Engineer: How does an antibody grip a surface crowded with acidic side chains and interrupted by hydrophobic patches? That is the problem at this site on a DUF7673 domain-containing protein.

Target: MELIQDRKFNGNATLHCTREEWEAMQRQKQEQSRQRYHNNPQAAATKLYQIARTDTGGGRAASALLLSLWNNNFVCNMRAVICSLDIDNSEAVIALLGTLGPGHHLERYLTEEQVIEIIDVWGDMHERRRA

Starting Fv: VH: DVQLQESGPGLVKPSQSLSLTCTVTGYSITSALSWNWIRQFPGNKLEWMGYINIFGRISYNPSLKSRISITRDTSKNQFFLQLNSVTTEDTATYYCAIRGRGSYYWGQGTLVTVSA VL: DIVLTQSPTIMSVSPGEKVTLTCSASSSVFTLLFYWYQQKPGSSPKVWIYSASKLASGVPARFSGSGSGTSYSLTISSMEAEDAASYFCLQTFSAPRTFGGGTKLELK

A model of the two together, with the target as the first chain:
């Protein structure tokens, strides 16, 4: 069994688990996150709202997603969302997108004040621009 | 209990810079979502000039973009406006304002006249 | 920029009359991000109605707001002397934030 820790190829790691064990832990984390948000769009929306309140790349991505789901005046780059969020937040996105649709909109899961807060902080950055 | 006070010179010459300070009491500006500057021209027209938000991010009216700067000093509970290269058309009453969560506070306004 | 148009510029109303002020937007604005401000001479503007229809703290119940999209209104069910002021609409939906030109409401 080969022990791994390091994200670099030069082998700086000191953590002691096999590659197989590490991969199994990652799959378990993803499944736990999936179960947390499956059929629980309120929890997914709340999680993404909390991330949107942070001054981070994840906060920028989460705010873009939430605003674009709320109103077509806002845009979201989905690759940026997937690349900027960790496993738990990404599962929240998947669960929320899997729930929303005709007659089932984001407004059910976020209050008006929560949406206003996101717009006041992030709206100018994510507003759709005409060419 | 919450008060915003604008301060700065009331008279500025053309081509110079206008600088204003908003001093906030009774409310911590670190709790606000945004810190705004608005001006009201003779004839009562209102113009939103810009803001700095809770993360320090800036949004300016495009009509002012090359001339305006908004900054803050959270340790002094103050935020600032600088408007460069002023003309007589910049004569207005200048207001500072804070957007909180569910709350909106405006200063009393200060008249700034731009004349030679 | 979203242009907000308020007309007429001045409106004279007798005590007790119903008043309706209007604000038209050049493109659609979401109600959540639409406001009315009241301003009396010598004072700063005050938020009067937020989210198109919700009264700010201390605003008398005779005031109401309505509208959606490009058409919004502020209504006073029965004009009182203290209601004489200038009223401005504001949108914060699309950058830059823009005010209407205002309507001065006078007591006849």
């Amino acid at each position: 069994m080969e022990l791994i820790q390091d994200r670099k190829f030069n082998g700086n790691a000191t953590l002691h688990c096999t590659r197989e064990e590490w991969e199994a832990m990652q799959r378990q984390k993803q499944e736990q996150s999936r179960q947390r948000y499956h059929n629980n769009p309120q929890a997914a929306a709340t999680k993404l709202y909390q991330i949107a309140r942070t001054d981070t790349g994840g906060g920028r991505a989460a705010s873009a997603l939430l605003l674009s789901l709320w109103n077509n005046n806002f845009v979201c780059n989905m690759r940026a969302v997937i690349c900027s969020l960790d496993i738990d937040n990404s599962e929240a996105v998947i669960a929320l997108l899997g729930t929303l649709g005709p007659g089932h909109h984001l407004e059910r899961y976020l209050t008006e004040e929560q949406v206003i807060e996101i717009i006041d902080v992030w709206g100018d950055m994510h507003e759709r621009r005409r060419a | 209990d919450v008060q915003l006070q604008e301060s700065g010179p009331g008279l500025v010459k053309p081509s110079q810079s206008l600088s204003l300070t908003c001093t906030v009491t009774g409310y911590s500006i670190t709790s606000a979502l945004s810190w705004n500057w608005i001006r009201q021209f003779p004839g009562n027209k209102l113009e939103w000039m810009g803001y700095i938000n809770i993360f320090g991010r800036i949004s300016y009216n495009p009509s002012l973009k090359s001339r305006i700067s908004i900054t803050r000093d959270t340790s002094k509970n103050q935020f600032f406006l600088q408007l460069n290269s002023v003309t007589t058309e910049d004569t207005a009453t200048y207001y500072c304002a804070i957007r909180g969560r569910g709350s909106y506070y405006w200063g009393q306004g200060t008249l700034v006249t731009v004349s030679a | 920029d979203i242009v907000l148009t308020q007309s007429p510029t001045i409106m004279s109303v007798s005590p007790g009359e119903k008043v309706t002020l209007t604000c038209s937007a050049s493109s659609s604005v979401f109600t959540l991000l639409f406001y009315w401000y009241q301003q009396k001479p010598g004072s700063s503007p005050k938020v009067w109605i937020y989210s198109a229809s919700k009264l700010a703290s201390g605003v008398p119940a005779r005031f109401s707001g309505s509208g959606s999209g490009t058409s919004y209104s502020l209504t006073i069910s029965s004009m009182e002397a203290e209601d004489a002021a200038s009223y401005f609409c504001l949108q914060t939906f699309s950058a830059p934030r823009t005010f209407g030109g205002g309507t001065k409401l006078e007591l006849k």

Analyst: Buried carboxylates need charged or hydrogen-bonding partners, while nonpolar patches need a matching shape. The structures here are computed, as is every verdict on whether binding improves, weakens or holds. H: and L: mark the antibody's heavy and light chains, target residues have no prefix, and numbering is sequential along each chain.

Engineer: The first candidate combines H:G100I and L:F30N. What happens?

Analyst: Predicted affinity rises sharply, and this becomes the parent sequence. Position H:100, in CDR-H3, has no steady target contact with either residue, while L:N30 in CDR-L1 rests against W70 as the phenylalanine did. H:R101 loses an unfavorable approach to R53, but also its salt bridge to E117, and H:Y51 loses a hydrogen bond to the D120 backbone. Relieved repulsion or a stiffer loop might help, but neither substitution can be credited alone.

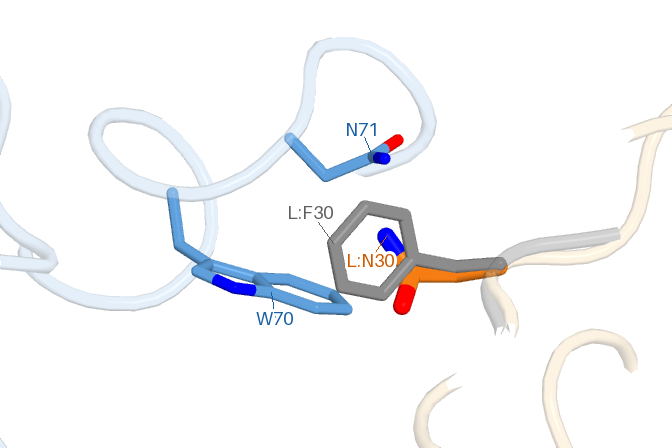
L:F30N beside W70 and N71, with the old side chain gray, the new one orange and target residues blue. The close-ups each come from a single predicted structure, whose polar contacts are dashed; the text counts only contacts that most of the models share.

Engineer: What about H:F55W with H:S59E, both in CDR-H2?

Analyst: The pair is predicted to be strongly deleterious. Tryptophan keeps the phenylalanine's contacts with R53, T54, D55, V121 and W122, though H:I54 loses touch with V121. H:S59 donates a hydrogen bond to D124, whereas glutamate puts a negative charge beside it. Repulsion is a plausible cause, and the larger ring may contribute.

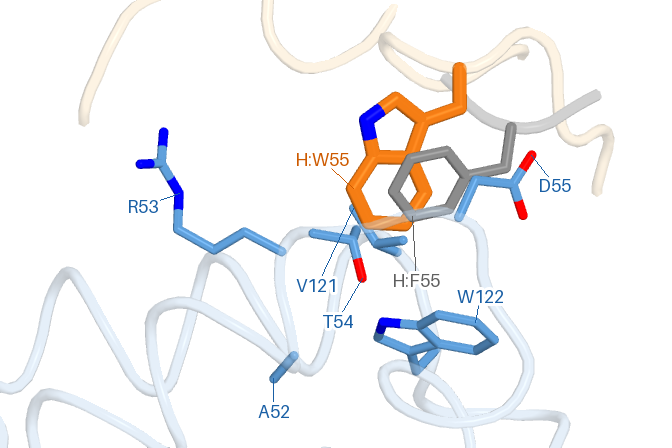
H:F55W among A52, R53, T54, D55, V121 and W122.

Engineer: And H:F55L with H:G102E?

Analyst: Predicted affinity falls steeply. No reliable pose emerges, so the new contacts are unknown. Leucine lacks the flat ring of H:F55, and glutamate adds negative charge where the H:G102 backbone hydrogen-bonds to E113. Either could be costly.

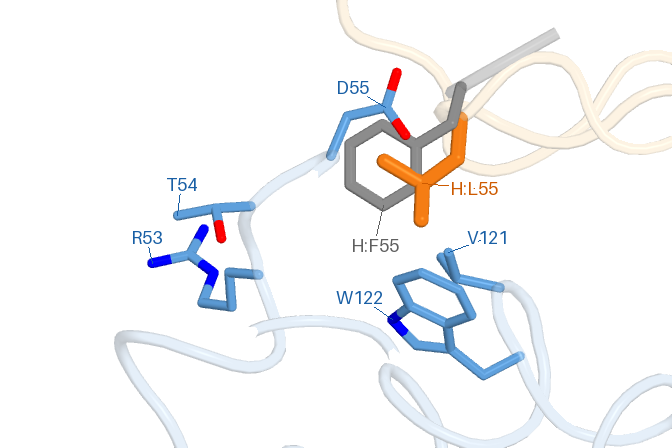
H:F55L laid onto the parent's pose, with R53, T54, D55, V121 and W122.

Engineer: How do H:Y51R and H:Y104F fare?

Analyst: They are predicted to be beneficial, and both enter the parent sequence. In CDR-H2, the tyrosine only grazes D120 and D124, but arginine hydrogen-bonds to the D120 backbone and forms a salt bridge with D124. In CDR-H3, H:F104 gives up the tyrosine's marginal contact with D120. H:S34 gains a hydrogen bond to D120 and H:R101 a salt bridge to E113, while H:I54 leaves V121. A cation among these acids is the likeliest explanation, although it is not tested alone.

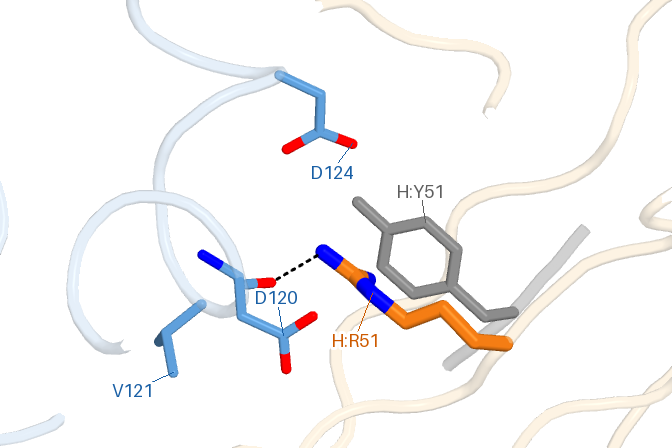
H:Y51R with D120, V121 and D124.

Engineer: What do H:S34L and H:R99I do?

Analyst: The result is predicted to be neutral, so the parent stays. In CDR-H1, leucine trades the serine's hydrogen bond to D120 for simple packing. In CDR-H3, isoleucine loses the arginine's salt bridge and scarcely reaches D120. H:R51 also loses its backbone hydrogen bond, while H:I54 regains V121. The contacts do not explain why so much polar pairing can go at so little cost.

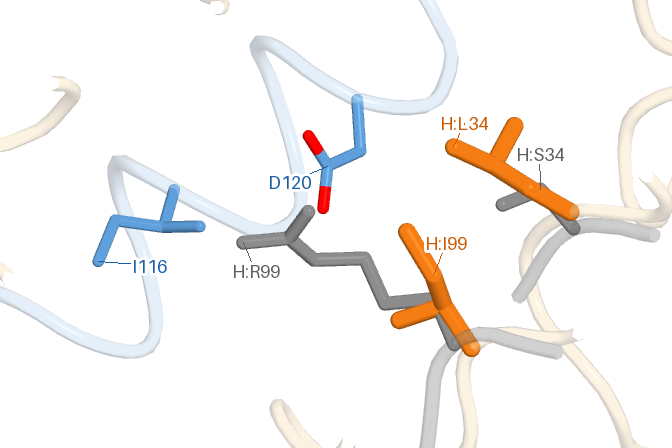
H:R99I and H:S34L near I116 and D120.

Engineer: Suppose the substitutions are H:F55V and H:R101K?

Analyst: That brings a large fall in predicted affinity. Valine still touches D55, V121 and W122 but no longer reaches R53 or T54. Lysine keeps the positive charge yet loses the salt bridge to E113. H:R57 also loses its bridge to D55, though H:N53 now packs against V121. Reach may matter at both substituted positions.

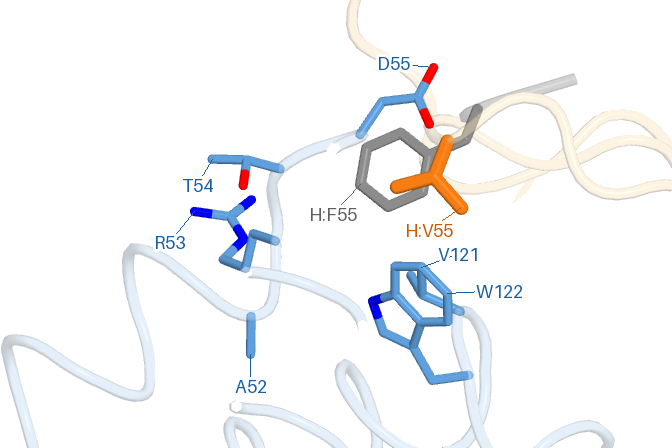
H:F55V with A52, R53, T54, D55, V121 and W122.

Engineer: How about H:S34T with H:G102L?

Analyst: Predicted affinity holds about level, and neither is kept. Threonine lies against D120 without the serine's hydrogen bond. H:G102 has no steady contact in the current parent, and leucine there reaches E113 and I116. A gain may offset a loss, or both may matter little.

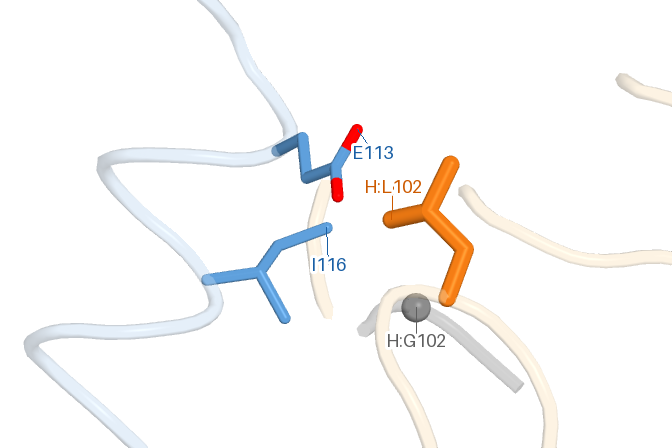
H:G102L beside E113 and I116.

Engineer: What follows from H:R57K and L:F93H?

Analyst: A heavy loss of affinity is predicted, with no dependable pose. In the parent, H:R57 in CDR-H2 pairs with D55 and lies against W122 and M125, while L:F93 in CDR-L3 covers W70, N71, N73 and F74. Lysine lacks the flat guanidinium group and histidine is smaller and more polar than phenylalanine, so either might fit less well.

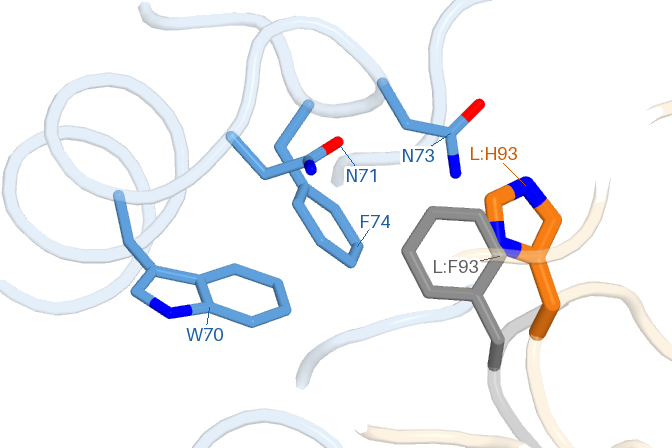
L:F93H with W70, N71, N73 and F74.

Engineer: And H:S59A together with L:F93Y?

Analyst: This candidate is predicted to be deleterious. Alanine cannot make the serine's hydrogen bond to D124. Tyrosine gains a hydrogen bond to N71 and still packs against N71 and N73, but loses W70 and F74. The new bond apparently does not repay the combined losses.

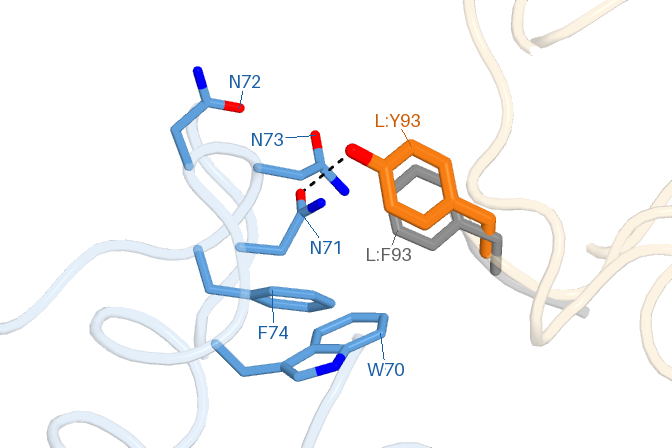
L:F93Y among W70, N71, N72, N73 and F74.

Engineer: What of L:S27E and L:N30F in CDR-L1?

Analyst: Predicted affinity drops a long way. L:S27 has no steady contact, and glutamate merely brushes R130. The restored phenylalanine at L:30 touches W70 just as asparagine does, but L:F93 loses F74. Bulk at L:30 may disturb the neighboring ring, though the added charge could also matter.

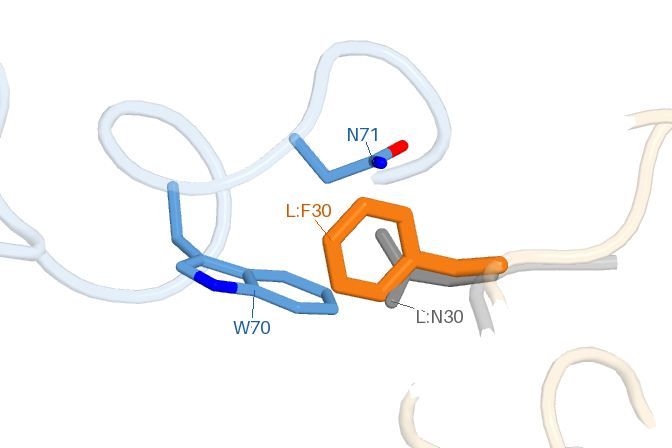
L:N30F beside W70 and N71.

Engineer: How does H:S34Q with L:L33F come out?

Analyst: It is predicted to be highly deleterious, and its pose is uncertain. The parent's H:S34 hydrogen-bonds to D120, and L:L33 in CDR-L1 sits against I116 and I119. Both replacements are larger. Since H:34 accepts leucine in an earlier candidate, crowding by the ring at L:33 is a reasonable suspicion, but glutamine is not cleared.

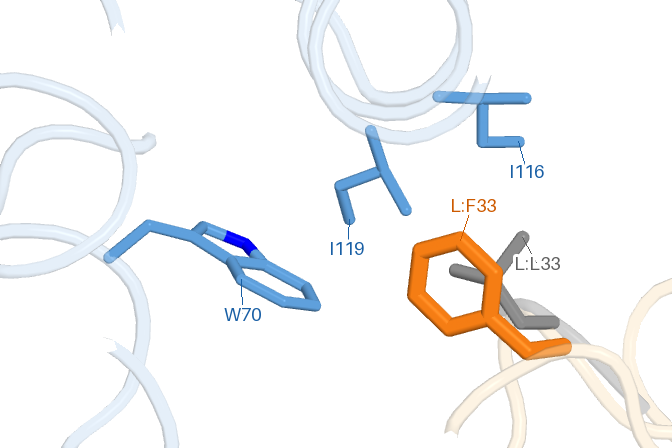
L:L33F with W70, I116 and I119.

Engineer: What about two leucines, L:N30L and L:F93L?

Analyst: Here predicted affinity falls markedly. L:L30 keeps W70 and adds N71, but L:L93 loses both, retaining only N73 and F74. L:L33 also loses I116. Leucine seems unable to span the patch that the phenylalanine covers, although the change at L:30 may share the blame.

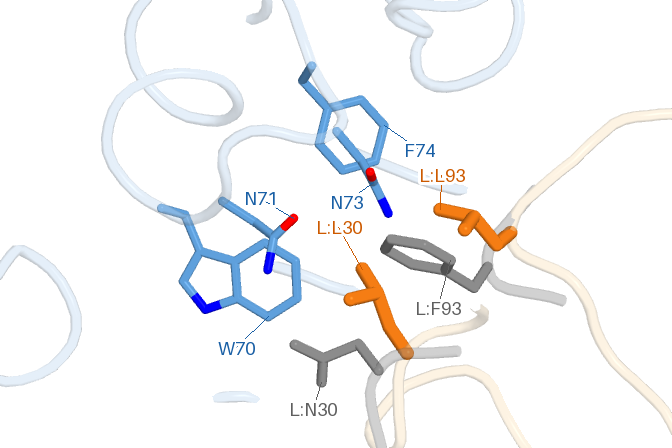
L:F93L and L:N30L with W70, N71, N73 and F74.

Engineer: And L:L33F paired with L:S94N?

Analyst: The prediction is again strongly deleterious, with no trustworthy pose. These substitutions alter the leucine against I116 and I119 and the CDR-L3 serine that hydrogen-bonds to E127. Both candidates carrying L:L33F lack a reliable pose, which strengthens the suspicion of crowding without isolating it.

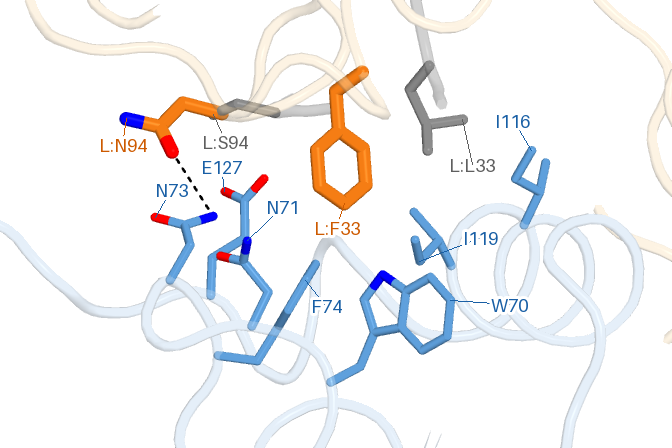
L:L33F and L:S94N with W70, N71, N73, F74, I116, I119 and E127.

Engineer: What happens with H:S59Q and L:N30F?

Analyst: Predicted affinity falls substantially. Glutamine loses the serine's hydrogen bond to D124, and H:S34 loses its bond to D120. L:F30 contacts W70 and N71, while L:F93 loses W70 and F74. Every candidate that enlarges L:N30 also reduces the contacts of L:93, suggesting competition for space, though each carries a second substitution.

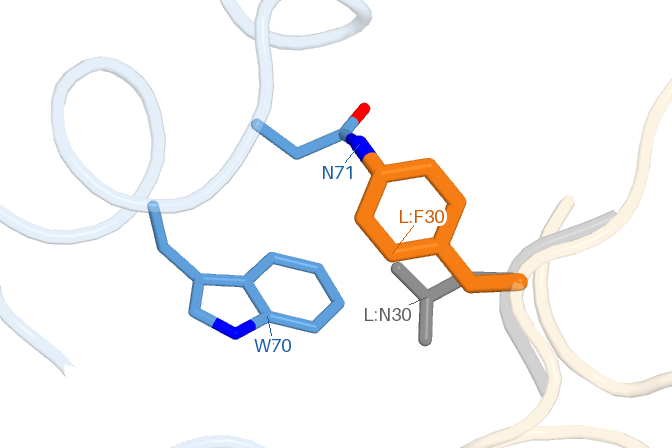
L:N30F next to W70 and N71.

Engineer: Which design is best overall?

Analyst: The one carrying H:Y51R, H:G100I, H:Y104F and L:F30N. Its interface is confidently modelled, and it is predicted to bind far better than the start.

Final Fv: VH: DVQLQESGPGLVKPSQSLSLTCTVTGYSITSALSWNWIRQFPGNKLEWMGRINIFGRISYNPSLKSRISITRDTSKNQFFLQLNSVTTEDTATYYCAIRIRGSFYWGQGTLVTVSA VL: DIVLTQSPTIMSVSPGEKVTLTCSASSSVNTLLFYWYQQKPGSSPKVWIYSASKLASGVPARFSGSGSGTSYSLTISSMEAEDAASYFCLQTFSAPRTFGGGTKLELK

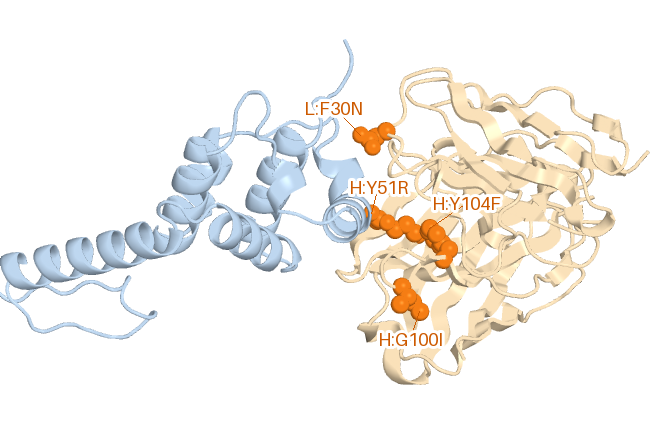
The whole final complex, with the target pale blue, the binder pale orange and side chains that differ from the start as orange spheres.

Engineer: So what does this target want from a binder?

Analyst: The predictions favor cations and hydrogen-bond donors facing its acids: H:R51 and H:S59 at D124, H:R57 at D55, H:R101 at E113, L:K54 at E112, L:R97 at D120 and L:S94 at E127. They favor phenylalanine at H:55 against V121 and W122, and at L:93 across W70 and F74, with a small asparagine nearby at L:30. Leucines at L:32 and L:33 cover the patch around I116. Positions H:34, H:99 and H:102 tolerate some nonpolar replacements, without predicted gain.

Because the substitutions come in pairs, the cautions are inferences. The predictions argue against acids at H:59 or H:102, extra bulk at L:30 or L:33, replacing either key phenylalanine, and assuming that lysine can stand in for arginine.